# Fitting a nanobody to a Myxococcota TonB C-terminal domain

This site posed a problem of mixed chemistry: a binder had to cover a helical face and a neighbouring strand, where alanines and larger hydrophobic residues lay among arginines and aspartates. The target was a TonB C-terminal domain-containing protein from Myxococcota, possibly a single domain of it.

Target sequence: MKLGVPMGGQLGEHRGMHVTVTVTVRGKRVPVEQVSDRRAAAAFEQAARDVGKRLGAVKCPEHRKPPTNVRVHFEPNGAADLAYDSCCEKLGQAVQKALG

Starting nanobody (VHH): QVQLQESGGGLVQPGGSLRLSCAASGFTSSTLLMSWVRQAPGEGREWVSSIFLTSGGTFYAKSVKGRFTIARDNVKNTLYLLMDSLKSDDTAVYYCAKSAFSGGRLVTSWGQGTQVTVSS

The predicted pose of the binder on its target:
Amino acid sequence: MKLGVPMGGQLGEHRGMHVTVTVTVRGKRVPVEQVSDRRAAAAFEQAARDVGKRLGAVKCPEHRKPPTNVRVHFEPNGAADLAYDSCCEKLGQAVQKALG
Amino acid sequence: QVQLQESGGGLVQPGGSLRLSCAASGFTSSTLLMSWVRQAPGEGREWVSSIFLTSGGTFYAKSVKGRFTIARDNVKNTLYLLMDSLKSDDTAVYYCAKSAFSGGRLVTSWGQGTQVTVSS
């Protein structure tokens, strides 16, 4: 009857969506993994996790599509920019609502 | 319109302490993080510390870790930077920065800055 434990079931991970993180280093955009200052990198990574968490369930109300290619870019002074691909203006509005 | 106003800067001797304040006209749910960034004469802006709205997580540049503390008072809508063991290299204009989402983009707003001078 009962056969065993469920196979290493996936935790119901509430993955925030994947967010690509890049940083300007000496005028060049590089992945956060290549930033030598690991304290700054950790802050950039936390910012990306928070963005991903806020966007994890967001979908366009009309097309049911999520934002894609979500990217956060940091300048050396800590200023940041967010970009993503959107199927329509309504998805942009849904993203704005989820972020703020 | 500047919605951030720094204060608390001044002249101090090495080893001294200061508390910087940043009055913000409204923390909103769109705010991702608040930061302190400094600019020494003839230099570019240098990130000092950040605090994240949701998690409360705090992060510090290597140059200030262990000496500076970022803190936030949500009731007063005020960001603080507590600076201890100040060195001459900490001389700079210190800016408060708010990074918040607007129109689906992350936008950073800056205050006017407050001067910190560390000299004997």

The structures were modelled, so every effect on binding is a prediction rather than a measurement. Numbering runs sequentially along each chain and follows no antibody scheme.

At the start, the binder's CDR1 lay near target Arg54 and Gly100, and CDR2 covered the helix around target Ala43 and Gln46. CDR3 reached target Val51, Ala80, Leu82 and Leu99. Each mutant was built on the best design so far and compared with it.

## 1. L106M

Predicted affinity fell sharply with L106M. In CDR3, Leu106 had rested against target Ala80, whereas the methionine mutant could not be placed reliably. Branched leucine may have suited the strand better than a longer, flexible chain.

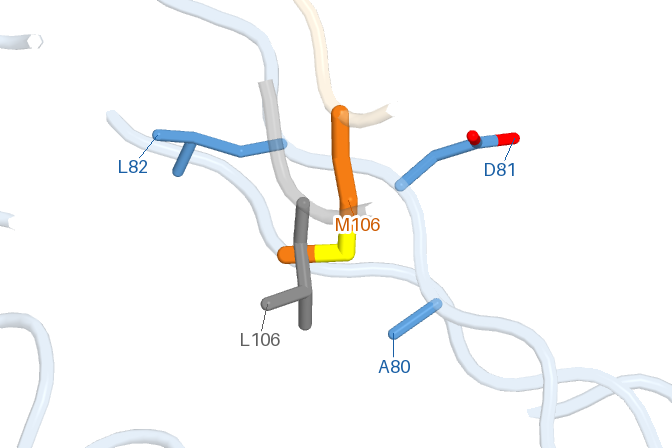
L106M near target Ala80, Asp81 and Leu82, with the old side chain gray, the new one orange and target residues blue. Throughout, dashed lines are the polar contacts of just the one model drawn; the text follows the consensus of the predictions, so the two can differ.

## 2. F52T

With F52T, predicted affinity rose substantially, and the swap was kept. The CDR2 phenylalanine had covered target Ala43, Gln46 and Ala47, and threonine retained the latter two. Binder Leu32 left target Asp50, but binder Thr54 now met that aspartate, while binder Ser55 gained a backbone hydrogen bond to it and contact with target Gln46. The smaller residue probably let the loop settle against the helix.

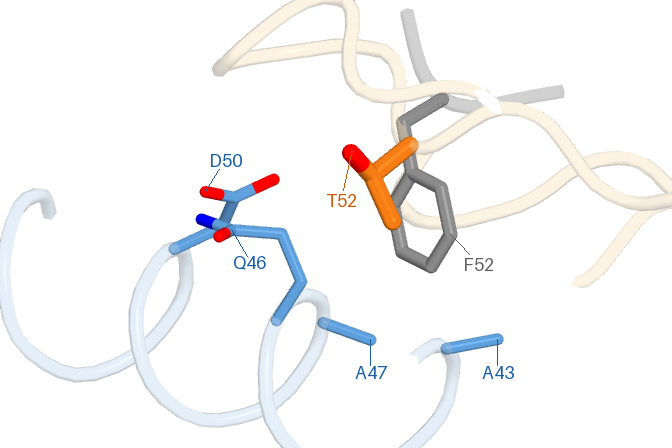
F52T beside target Ala43, Gln46, Ala47 and Asp50.

## 3. F101I

F101I brought a steep fall in predicted affinity. The CDR3 ring had spanned target Val51, Leu82 and Leu99, of which isoleucine reached only Leu99. It seemed too small for this hydrophobic patch, and a new contact between binder Leu33 and target Gly78 did not compensate.

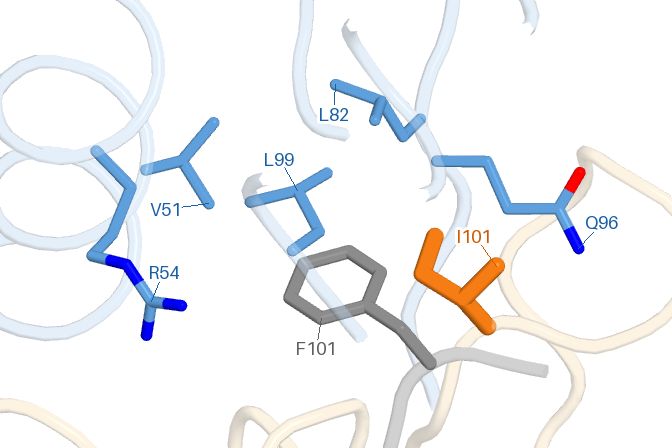
F101I with target Val51, Arg54, Leu82, Gln96 and Leu99.

## 4. G103D

G103D left predicted affinity about level. The CDR3 glycine had formed a backbone hydrogen bond to target Gln96, while aspartate only grazed Gln96 and Gly100. That bond appeared dispensable, but glycine stayed.

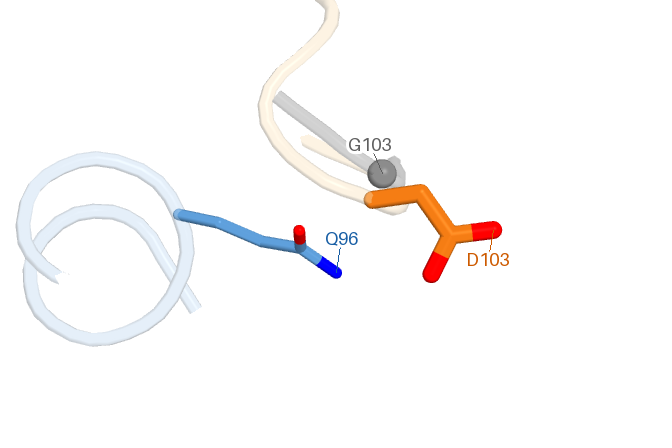
G103D near target Gln96.

## 5. S29P/T52F

For S29P/T52F, predicted affinity fell a long way. In CDR1, proline preserved serine's backbone hydrogen bond to target Arg54. Binder Phe52 regained target Ala43, but binder Leu32, Thr54 and Ser55 lost their packing against the helix. Given mutant 2, the returning ring was the likelier cause, although proline was never tested alone.

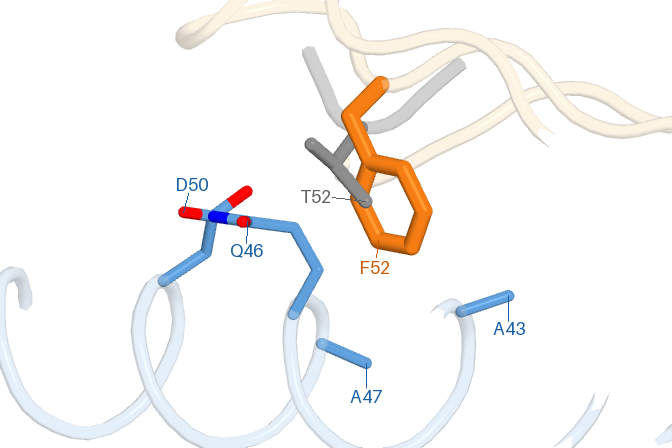
T52F with target Ala43, Gln46, Ala47 and Asp50.

## 6. S29W/T54K

Predicted affinity hardly moved with S29W/T54K, and neither swap was kept. Both binder positions lost their hydrogen bonds to target Arg54. Tryptophan leaned on target Gly100 as binder Ser30 left it, and lysine lay against target Asp50 as threonine had. Gains and losses may have cancelled.

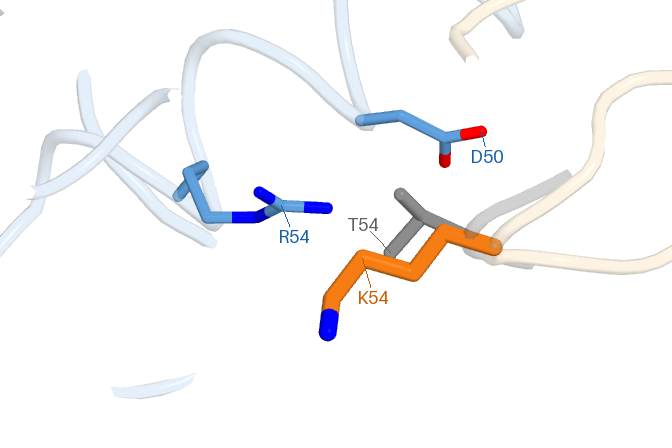
T54K beside target Asp50 and Arg54.

## 7. L32Q

L32Q sent predicted affinity down sharply. The CDR1 leucine had nestled against target Ala47 and Val51, whereas glutamine only skimmed Asp50, Val51 and Arg54. Binder Thr54 also lost its hydrogen bond to target Arg54. A polar amide was probably a poor match for this nonpolar stretch of helix.

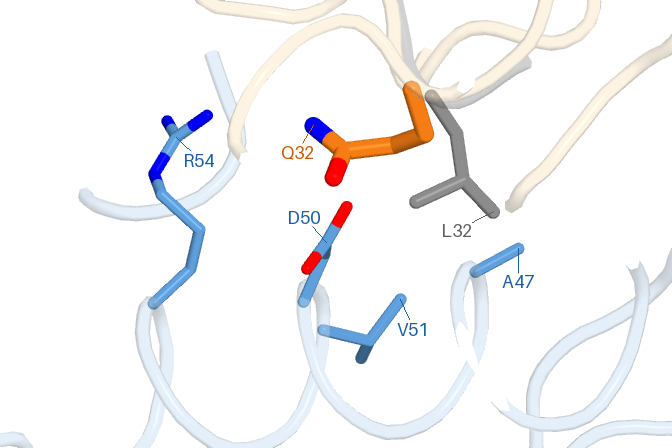
L32Q with target Ala47, Asp50, Val51 and Arg54.

## 8. S99G

Predicted affinity fell with S99G. The CDR3 serine had hydrogen-bonded to the backbone of target Gly78, and glycine made no lasting contact. Removing the side chain may have left a gap or loosened the loop.

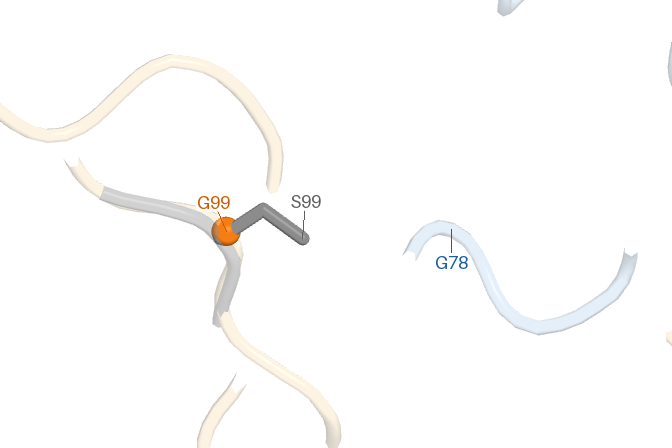
S99G near target Gly78.

## 9. G103H

G103H made no appreciable difference to predicted affinity and was set aside. Like aspartate, histidine gave up the backbone hydrogen bond to target Gln96 and merely brushed Gln96 and Gly100. Two such different replacements suggested a tolerant position at the rim.

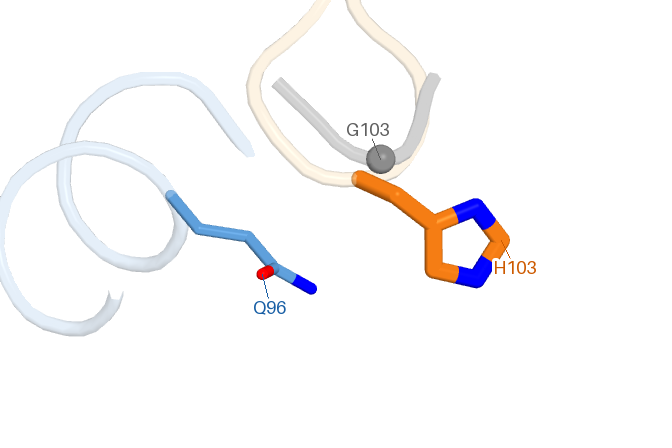
G103H near target Gln96.

## 10. S99V

S99V raised predicted affinity and was carried forward. Valine lost serine's hydrogen bond to target Gly78 and made only glancing contact with Gly78 and Ala80. However, binder Phe101 gained contact with target Arg54, and binder Leu106 with target Leu82. Taken with the glycine result, this suggested that a side chain supporting CDR3's shape mattered more than the hydrogen bond.

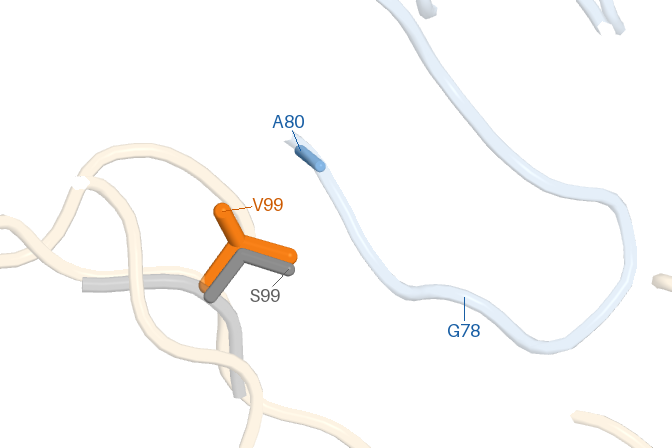
S99V beside target Gly78 and Ala80.

## 11. L106D

With L106D, predicted affinity fell. Leucine had lain along target Ala80, Asp81 and Leu82, but aspartate found no stable partner and the binder shifted. Binder Val99 and Phe101 picked up target Gly78 and Val72, respectively, while contacts with target Arg39, Arg54 and Ala79 were lost. A carboxylate was probably costly to bury, especially beside target Asp81.

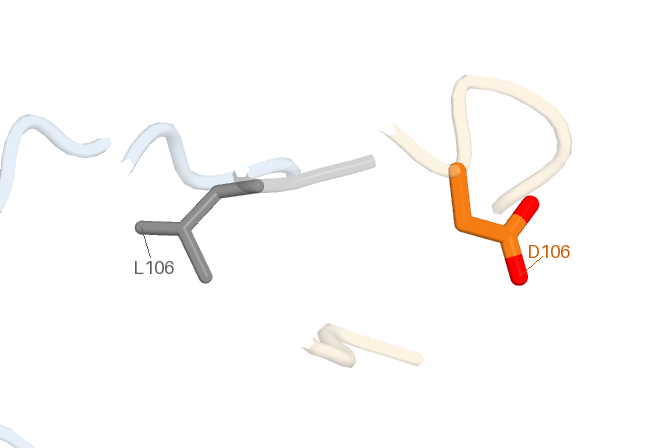
L106D, with the old binder laid onto the new pose and no target residue close enough to draw.

## 12. F59L

A large fall in predicted affinity followed F59L. The CDR2 ring had covered target Ala42, Ala43 and Gln46, and the leucine mutant yielded no trustworthy binding arrangement. A broad aromatic face may have been needed on this shallow surface.

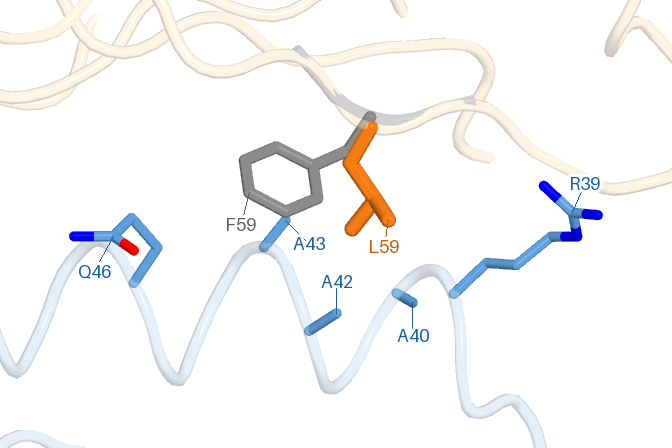
F59L laid onto the earlier design's pose, with target Arg39, Ala40, Ala42, Ala43 and Gln46.

## 13. T54S

Predicted affinity held roughly steady with T54S, so threonine remained. Serine still touched target Asp50 but lost the hydrogen bond to target Arg54, and binder Ser55 lost its backbone bond to Asp50. Neither bond seemed essential.

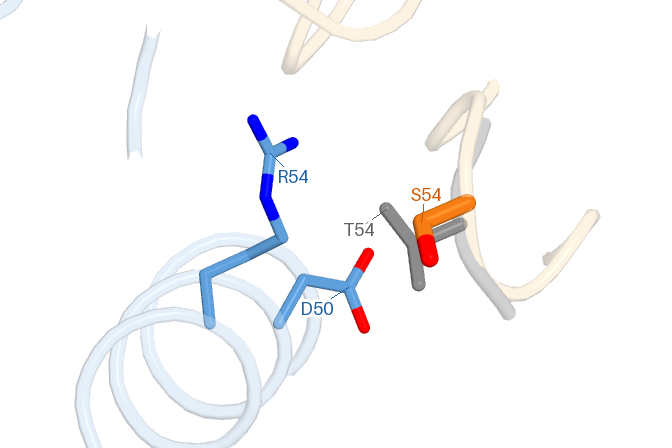
T54S beside target Asp50 and Arg54.

## 14. S29D/T54D

Predicted affinity rose with S29D/T54D, and both swaps entered the best design so far. Binder Asp29 kept the backbone hydrogen bond to target Arg54, while binder Asp54 replaced threonine's hydrogen bond with a salt bridge to that arginine. Binder Val99 also settled against target Ala80. Attraction to the arginine plausibly outweighed repulsion between binder Asp54 and the adjacent target Asp50, though neither swap could be credited alone.

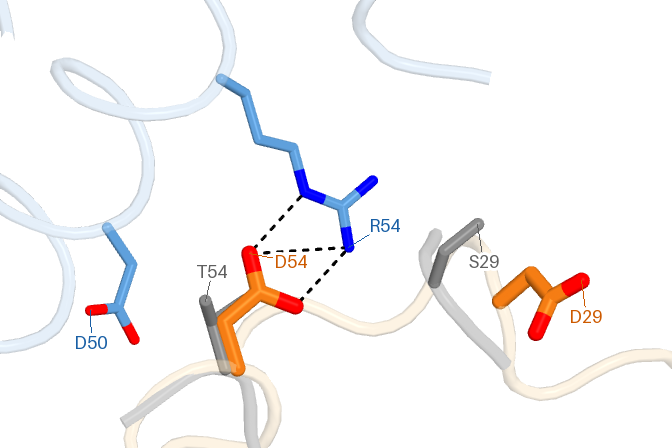
S29D/T54D with target Asp50 and Arg54.

## 15. L106D

On this newer background, L106D lowered predicted affinity severely. Aspartate again gave up leucine's contacts with target Ala80, Asp81 and Leu82, and binder Thr108 lost its hydrogen bond to the Ala80 backbone. Binder Phe101 traded target Arg54 for Leu82, and binder Val99 gained target Gly78. These adjustments apparently could not replace a hydrophobic side chain on the strand.

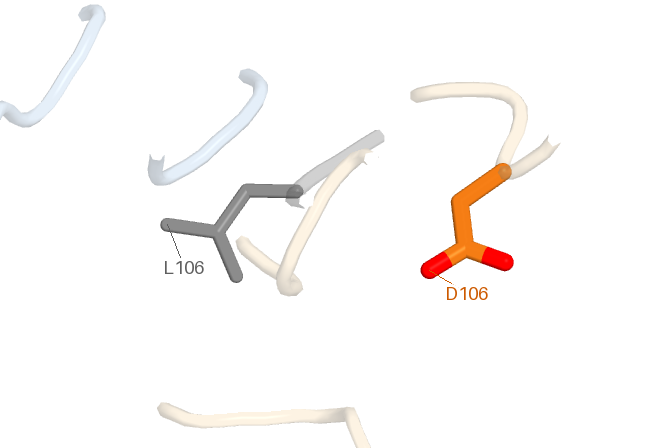
L106D, with the old binder superimposed on the new pose and no target residue within drawing distance.

## 16. T52R/F59I

Predicted affinity fell steeply with T52R/F59I. The two CDR2 residues had together covered target Ala42, Ala43, Gln46 and Ala47, and the mutant had no dependable placement. Earlier results made both added bulk at position 52 and loss of the ring at 59 plausible causes, but their effects could not be separated.

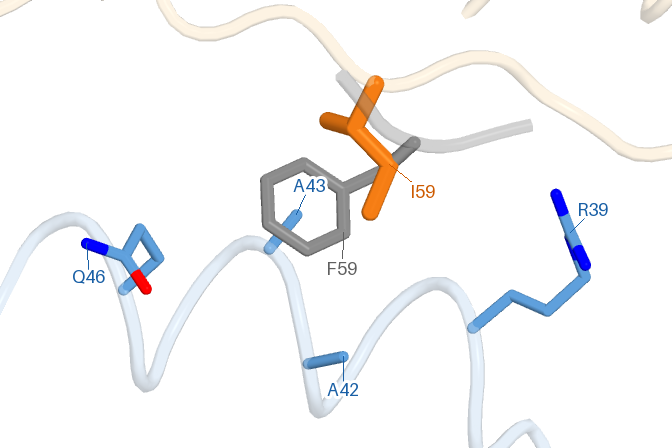
F59I with target Arg39, Ala42, Ala43 and Gln46.

## 17. S50V

After S50V, predicted affinity was essentially unchanged, and the swap was not kept. The CDR2 serine had scarcely reached target Ala43, whereas valine sat against it. Binder framework residues Arg45 and Trp110 also gained contacts with target Asn77, and Trp110 with target Ala79. The added contacts did not explain the flat result.

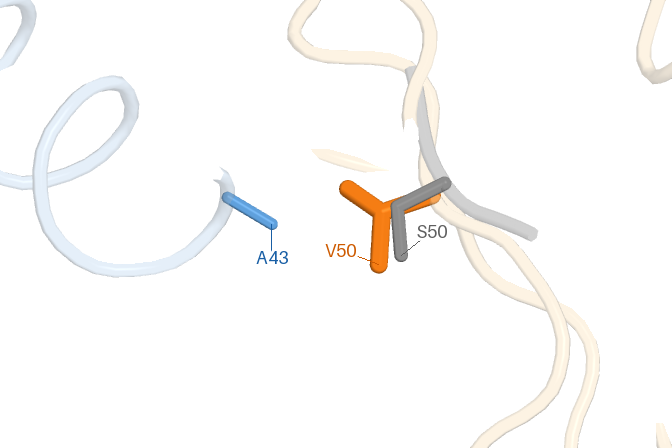
S50V beside target Ala43.

## The resulting design

The best design overall was mutant 14, carrying S29D/F52T/T54D/S99V. Its predicted affinity stood far above that of the start, and its interface was modelled with confidence.

Final sequence: QVQLQESGGGLVQPGGSLRLSCAASGFTDSTLLMSWVRQAPGEGREWVSSITLDSGGTFYAKSVKGRFTIARDNVKNTLYLLMDSLKSDDTAVYYCAKVAFSGGRLVTSWGQGTQVTVSS

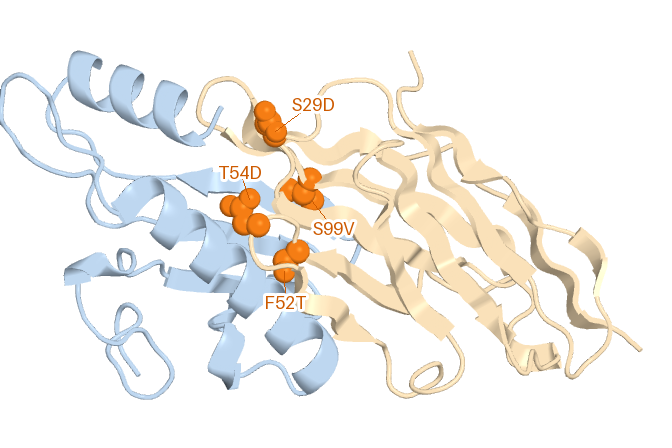
The whole final complex, with the target pale blue, the binder pale orange and side chains that differ from the start as orange spheres.

## What this target wants from a binder

The predictions favored hydrophobic residues at four binder positions. Phe59 covered the target helix around Ala42 and Ala43, and Leu32 met it at Ala47 and Val51. Binder Phe101 bridged target Val51 and Leu99, while binder Leu106 lay along the target strand from Ala80 to Leu82. Every replacement tried at these positions lowered predicted affinity, even conservative ones.

Around that core, the models preferred a small threonine at binder position 52, valine at 99, and aspartates at 29 and 54, taken as a pair, near target Arg54. Binder positions 50 and 103 tolerated the swaps tried without benefit.

The predictions argued against bulk at binder position 52, glycine at 99, aliphatic substitutes for the rings at 59 and 101, a polar amide at 32, and aspartate or methionine at 106. Overall, they favored preserving close hydrophobic fit over keeping any single hydrogen bond.